# Fitting an antibody to the surface of Globin

The surface of Globin covered by this antibody Fv is a patch of strands and loops, with a tryptophan amid several acidic side chains. All structures and outcomes here come from computation and have not been tested experimentally.

Target sequence: MTGTSKPEIPVLIYRYQGPRRNIGYTLSPFYLKEQPDVSMDDMLFIYAVDFDYIQPFLEKHYPLIDALTGESMEKFDPCWDNPLMKEAWLMILEDLEQHPVEELELRSFIERFTFWIRKHVHQADGIEVSGNL

Starting design: VH: QITLKESGPTLVKPTQTLTLTCTFSGFSLRSSSTGVSWIRQPPGKALEWLALIRPLDKTNNNPSLKSRLTVTKDTSKNQVVLTMTNMDPVDTATYYCARVYRESRLDYWGQGTLVTVSS VL: DIQMTQSPSSLSTSVGDRVTITCRASQGIDRNLAWYQQKPGKAPKLLIYEASTLQSGVASRFSGSGSGTDFTFTISSLQPEDVATYFCQQKTRPVFTFGQGTKLEIK

Predicted starting complex, target first:
Amino acid sequence: MTGTSKPEIPVLIYRYQGPRRNIGYTLSPFYLKEQPDVSMDDMLFIYAVDFDYIQPFLEKHYPLIDALTGESMEKFDPCWDNPLMKEAWLMILEDLEQHPVEELELRSFIERFTFWIRKHVHQADGIEVSGNL
Amino acid sequence: QITLKESGPTLVKPTQTLTLTCTFSGFSLRSSSTGVSWIRQPPGKALEWLALIRPLDKTNNNPSLKSRLTVTKDTSKNQVVLTMTNMDPVDTATYYCARVYRESRLDYWGQGTLVTVSS
Amino acid sequence: DIQMTQSPSSLSTSVGDRVTITCRASQGIDRNLAWYQQKPGKAPKLLIYEASTLQSGVASRFSGSGSGTDFTFTISSLQPEDVATYFCQQKTRPVFTFGQGTKLEIK
């Protein structure tokens, strides 16, 4: 019995049709203090091609200033961690809602994405988007 | 001002375990934007990446060496420690620690420390 | 496992000349490539990252270009202090791989 008792990170799909691969973005709540182990059930994985619509909305919030060190992060990095604070996420959600989409599949994807963000952002300091491209 | 410095033994016998400490200043491993990497360079040869450590104990080891390598940190002391088991004369090299920053860059390097593995 | 192959392995040229060094990746790495300068007995120094972005404080005579698998590093007008070994580096999560280096000398 392979994979049935093994925890996996939930995947949100819009148009990805390829084989199952671990190349894309993992979203995880983060905490400024060293706190909890985050369960895989509280993470979300999105393939790179499906994240294309979301990414410009995040990019509007750059440069990010690291809350702990004051160091500037000039742009979204597809190969590294991108820690957006709760306040930025709340603005991103509002921005997404103000740009409704007519295409049913993309609209459904955005609705599921925003629901996931709302569910997880309130319990955390922010949500980190970690790319492995 | 960002600085890194390697410290530890310069002579190790075959089969012994090497422990090197990287002491750094000017940045923090609490920040998601940064990491510390260990790199070595055998005399006259190419650089070889050994390991990376990031916040929340996210670590990656060179697959060809992964069972021999352990990287840990002490965030309060701004230190990263490399442990490498079962040293062999072919492991003789200058060992560097370096800051990894976004866009996959190694932007600040320590001066390096030569470790000789000899009977 | 991505291998980086540099060309040439060594180069001897004159002050003021244009220098070109190439780096080829065994697989596509997009623009995830950096160039370093290393002088004897010293740690490497980052010159260029993201294939073409000049690191702060680095002279404008250094430049880089390319994407995918083929990358070029250029010194527009060689200076005496540019004598060093130059090498490329890629990181495609989570592995860093370095080129073998190009030794640059002045005639």

Numbering runs sequentially along each chain, not by an antibody scheme, and antibody residues are marked heavy or light.

At the start, heavy Leu52, Arg54, Val100 and Arg102 gather around target Trp80. Heavy Arg54 and Lys58 form salt bridges with target Asp81, and the lysine also reaches target Glu128. Light Glu50 pairs with target Lys75. Each candidate is made from the best design so far and compared with it.

## The heavy-chain loops

Problem: Is binding up, down or flat after heavy p.Arg102Met?

Solution: Far down, by prediction. This CDR-H3 arginine lies against target Met73 and Trp80 and hydrogen-bonds to target Asn82 and the backbone of Lys75 and Asp81. Methionine cannot donate those side-chain bonds, which may explain why the candidate cannot be placed reliably on the target.

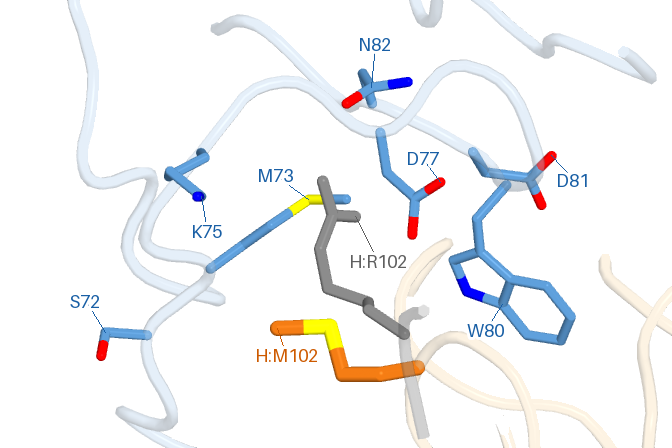
Heavy p.Arg102Met is shown with the old side chain gray, the new one orange and target residues, including Met73, Trp80 and Asn82, blue. Each close-up shows one of several predicted models, with close polar atoms joined by dashes; the text follows the consensus of the predictions, so the two can differ.

Problem: Briefly, what does heavy p.Ser33Tyr do to binding?

Solution: It impairs predicted binding. The CDR-H1 serine only grazes target Asp66, Glu71, Met73 and Trp80. Tyrosine settles against target Met73 while heavy Arg102 loses that contact, so the ring may displace a useful neighbour.

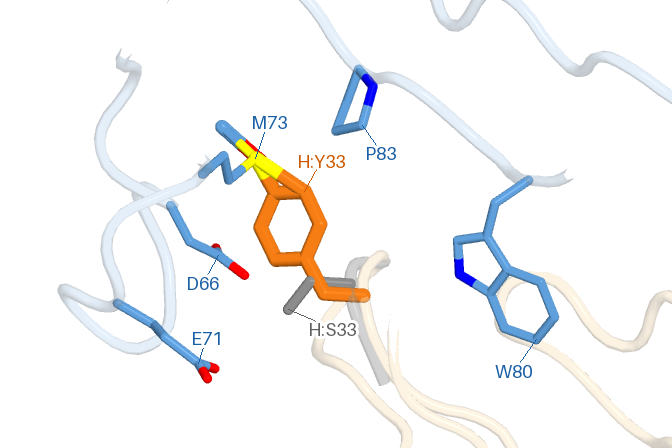
Heavy p.Ser33Tyr appears with target Asp66, Glu71, Met73 and Trp80.

Problem: Is heavy p.Ser104Asn affinity-enhancing, affinity-reducing or neutral?

Solution: Neutral, as modelled. In CDR-H3, serine hardly reaches target Cys79, whereas asparagine hydrogen-bonds to its backbone and rests on target Trp80. Light Thr92 also meets target Leu133. The contacts do not explain the lack of gain, and serine stays.

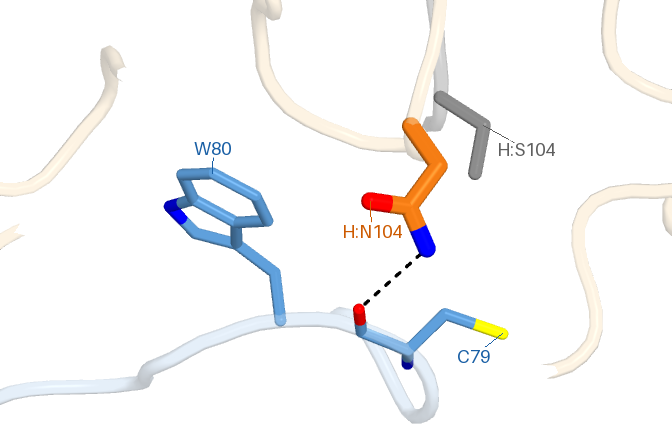
Heavy p.Ser104Asn is drawn with target Cys79 and Trp80.

Problem: Is the heavy p.Ser31Asp candidate going to bind worse?

Solution: Yes, it is predicted to bind far worse. This CDR-H1 serine brushes target Asp66 and Thr69, and aspartate leaves no dependable bound structure. Repulsion from target Asp66 and nearby Glu71 is a plausible cause.

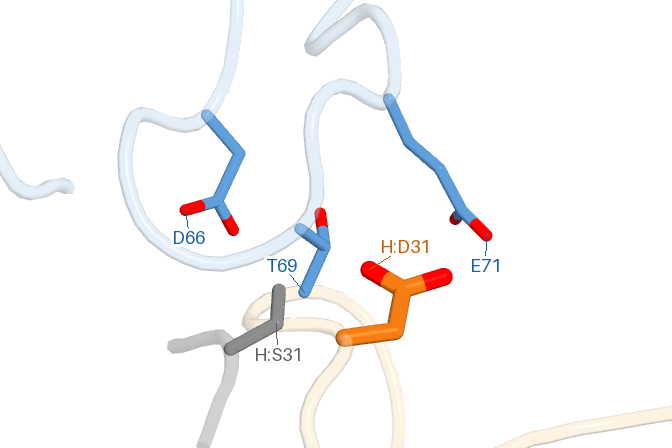
Heavy p.Ser31Asp is shown with target Asp66, Thr69 and Glu71.

Problem: Does heavy p.Ser104Asp make the association less stable?

Solution: Yes, the computed association is much less stable. Serine sits lightly by target Cys79, while with aspartate the antibody's placement is uncertain. Since the similarly sized asparagine is tolerated, negative charge is the likely trouble on this acidic surface.

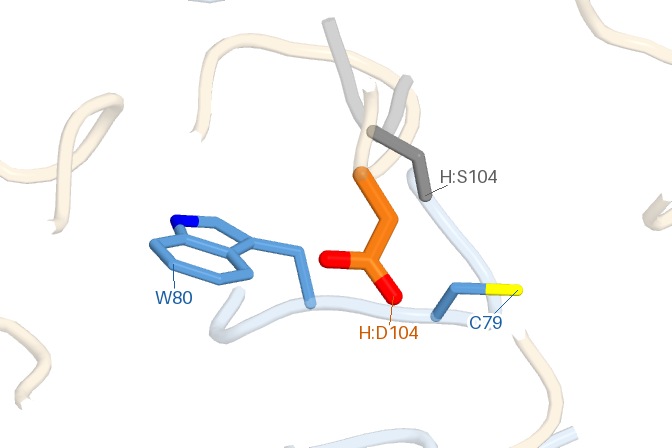
Heavy p.Ser104Asp appears with target Cys79 and Trp80.

Problem: Is binding enhanced by heavy p.Arg54Ile together with heavy p.Ser104Phe?

Solution: No, predicted binding is greatly diminished, and no trustworthy complex emerges. Isoleucine cannot keep the CDR-H2 arginine's salt bridge to target Asp81, and phenylalanine may crowd the space by target Cys79. Either mutation, or both, could be responsible.

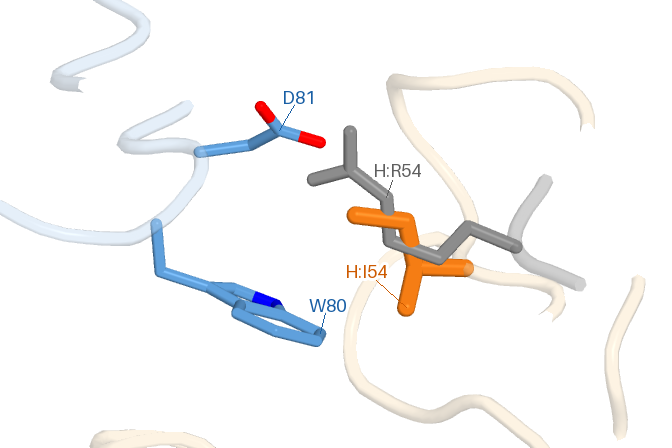
Heavy p.Arg54Ile, with the candidate laid onto the earlier pose, is shown with target Trp80 and Asp81.

## CDR-L3 and CDR-H2

Problem: Does binding go up, go down or stay flat after light p.Arg93Tyr?

Solution: It stays flat in the prediction. Tyrosine leans on target Asn132, which the CDR-L3 arginine only skims, and the antibody shifts. Heavy Leu56 meets target Phe30, while heavy Ser104 and light Asn32 gain hydrogen bonds to the target backbone. Salt bridges from heavy Lys58 to target Asp81 and light Glu50 to target Lys75 break, perhaps cancelling those gains. The starting design remains the best design so far.

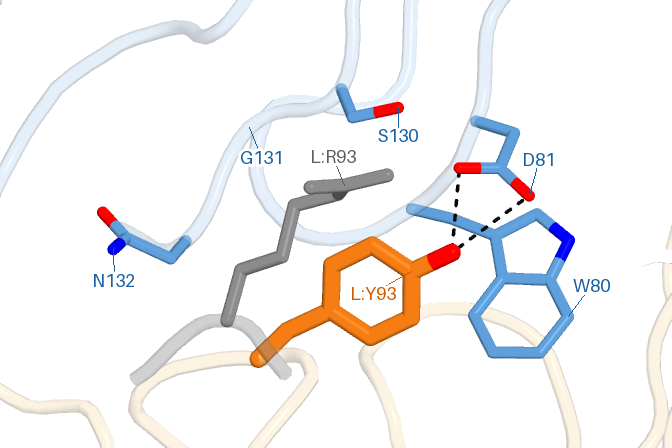
Light p.Arg93Tyr, with the old antibody laid onto the new pose, appears with target Ser130, Gly131 and Asn132.

Problem: In short, how does light p.Pro94Asn affect binding?

Solution: It greatly improves predicted binding and is carried forward. Proline makes no lasting target contact, and asparagine only brushes target Cys79 and Trp80, but neighbouring light Arg93 now rests on target Ile23. These small changes hardly explain so large a gain. Removing proline's backbone constraint may let CDR-L3 settle better.

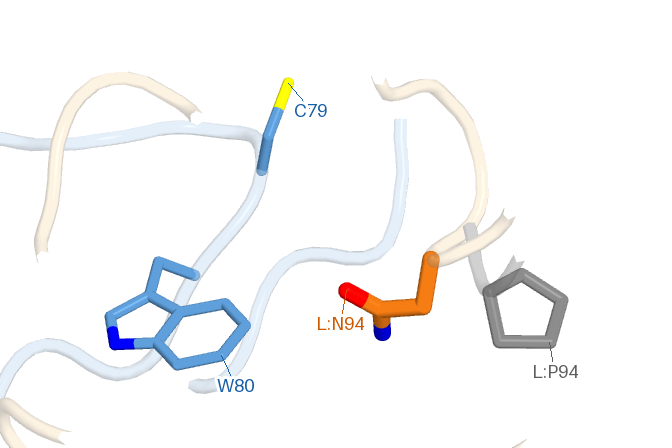
Light p.Pro94Asn is drawn with target Cys79 and Trp80.

Problem: Should heavy p.Pro55Tyr be classed as affinity-enhancing, affinity-reducing or neutral?

Solution: Affinity-enhancing by prediction, so it is kept. Where the CDR-H2 proline has no consistent partner, tyrosine lies against target Asp81 and hydrogen-bonds to Glu128. Its reach and hydroxyl plausibly suit these acids. CDR-H1 also rearranges: heavy Ser31 moves its hydrogen bonding from target Asp66 to Glu71, heavy Ser32 moves from target Glu128 to Asp66, and heavy Ser33 leaves target Met73.

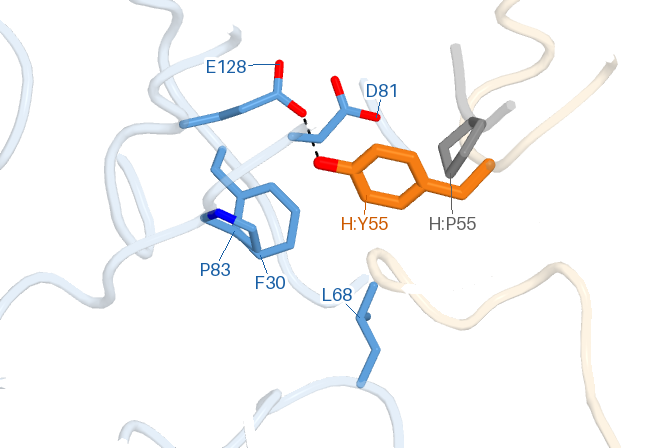
Heavy p.Pro55Tyr is shown with target Leu68, Asp81 and Glu128.

Problem: Will the light p.Arg93Gly candidate bind worse?

Solution: No, it is expected to bind about equally, and arginine stays. Glycine gives up the contact with target Ile23 and the backbone hydrogen bond to target Leu133, but keeps the backbone pairing with target Asn132. Since tyrosine is also tolerated, the side chain seems to matter little.

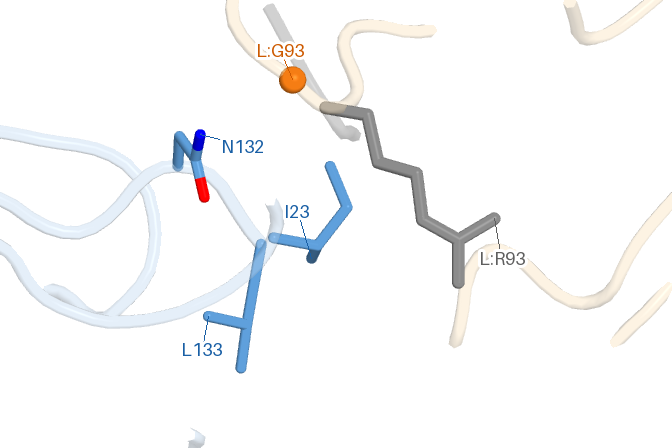
Light p.Arg93Gly appears with target Ile23, Asn132 and Leu133.

Problem: Do heavy p.Lys58His and light p.Asn94Arg together make the association less stable?

Solution: Yes, the modelled association is far less stable. Histidine, shorter than lysine and mostly uncharged, loses the salt bridges to target Asp81 and Glu128. The light-chain arginine makes fuller contact with target Asn132, and heavy Tyr55 leans on target Glu128. Lost charge pairing is a reasonable suspect, but neither mutation is isolated.

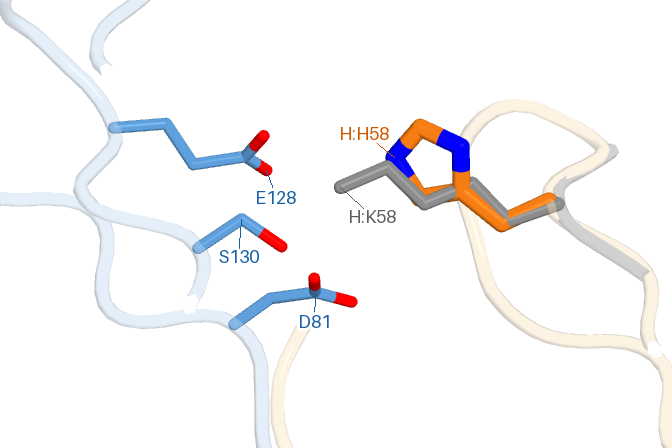
Heavy p.Lys58His is drawn with target Asp81, Glu128 and Ser130.

Problem: Is binding enhanced by heavy p.Lys58Phe?

Solution: No, computed binding is diminished. Phenylalanine trades the salt bridges to target Asp81 and Glu128 for contact with target Met40, while the antibody shifts and CDR-H1 swaps hydrogen-bond partners. A hydrophobic contact apparently cannot replace a positive charge beside these acids.

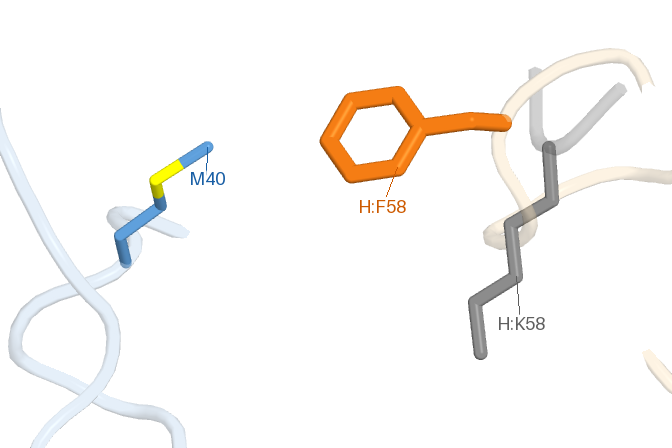
Heavy p.Lys58Phe, with the old antibody laid onto the new pose, is shown with target Met40.

## CDR-H1 and the CDR3 loops

Problem: Is binding up, down or flat after heavy p.Ser32Phe with light p.Lys91Phe?

Solution: Up, by prediction, and both mutations are kept. Heavy Phe32 retains serine's backbone hydrogen bonds and contact with target Pro83. It loses the hydroxyl bond to target Asp66 but nestles against target Phe30, Asp66 and Leu68. Light Phe91 stays on target Trp80 without lysine's bond to the target Cys79 backbone. Both rings seem suited to their largely nonpolar neighbours, though neither can take sole credit.

Elsewhere, heavy Arg30 engages target Leu32 and Leu68, and heavy Lys58 hydrogen-bonds to target Ser130. Heavy Ser31 releases target Glu71, and heavy Tyr55 loses its hold on target Asp81 and Glu128.

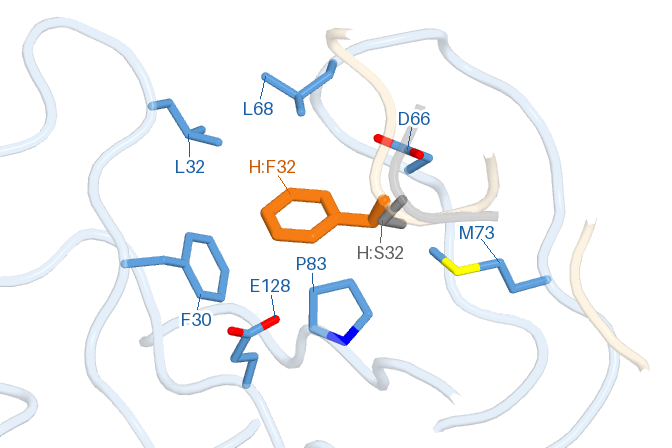
Heavy p.Ser32Phe appears with target Phe30, Asp66, Leu68 and Pro83.

Problem: Briefly, what is the effect of heavy p.Ser31Asn on binding?

Solution: Essentially none is predicted, so serine stays. Asparagine rests on target Thr69 and hydrogen-bonds to Glu71, where serine makes only glancing contacts. Its tolerance supports charge as the reason aspartate fares badly here, although the surrounding design has changed.

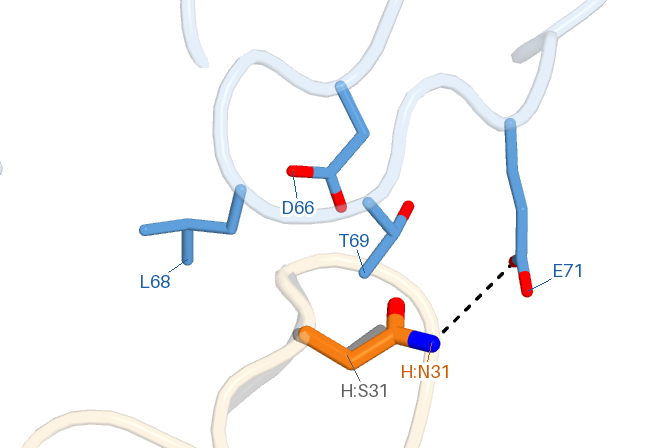
Heavy p.Ser31Asn is drawn with target Asp66, Leu68, Thr69 and Glu71.

Problem: Is heavy p.Glu103Arg with light p.Arg93Gly affinity-enhancing, affinity-reducing or neutral?

Solution: Neutral, as computed, and neither is kept. Heavy Arg103 preserves the backbone hydrogen bond to target Asp77 and adds a salt bridge to target Glu74, but lies against positively charged target Lys75. Light Gly93 keeps its backbone bonds, losing both the contact with target Ile23 and a like-charge encounter with target Arg21. Gains and costs may balance at each site.

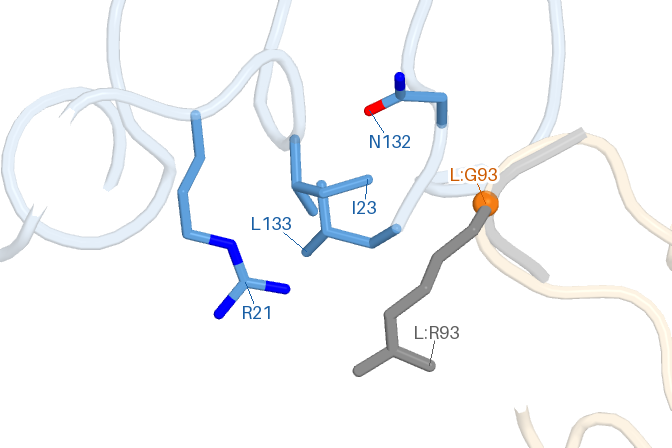
Light p.Arg93Gly is shown with target Arg21, Ile23, Asn132 and Leu133.

## The whole interface

The best design overall carries heavy p.Ser32Phe and p.Pro55Tyr with light p.Lys91Phe and p.Pro94Asn. It is predicted to bind far better than the start, with a confidently modelled interface.

Final design: VH: QITLKESGPTLVKPTQTLTLTCTFSGFSLRSFSTGVSWIRQPPGKALEWLALIRYLDKTNNNPSLKSRLTVTKDTSKNQVVLTMTNMDPVDTATYYCARVYRESRLDYWGQGTLVTVSS VL: DIQMTQSPSSLSTSVGDRVTITCRASQGIDRNLAWYQQKPGKAPKLLIYEASTLQSGVASRFSGSGSGTDFTFTISSLQPEDVATYFCQQFTRNVFTFGQGTKLEIK

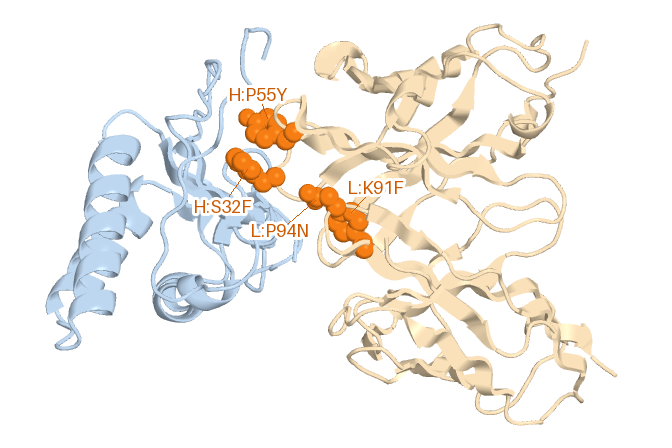
The final complex shows the target in pale blue and the antibody in pale orange, with side chains that differ from the start as orange spheres.

The predictions favor surrounding target Trp80 with heavy Leu52, Arg54, Val100 and Arg102, the last also supplying hydrogen bonds. They favor long, positive side chains at heavy 54 and 58, facing the target's acids, though only position 58 is changed on its own.

Around this core, they prefer asparagine to proline at light 94, and tyrosine to proline at heavy 55, where the ring ends up against target Leu68. Phenylalanines at heavy 32 and light 91 are favored as a pair. Light 93 accepts varied side chains and seems to work mainly through its backbone.

The modelled results argue against negative charge at heavy 31 or 104, where serine or asparagine suffices, against a bulky ring at heavy 33, and against trading heavy Arg102 or Lys58 for a hydrophobic residue.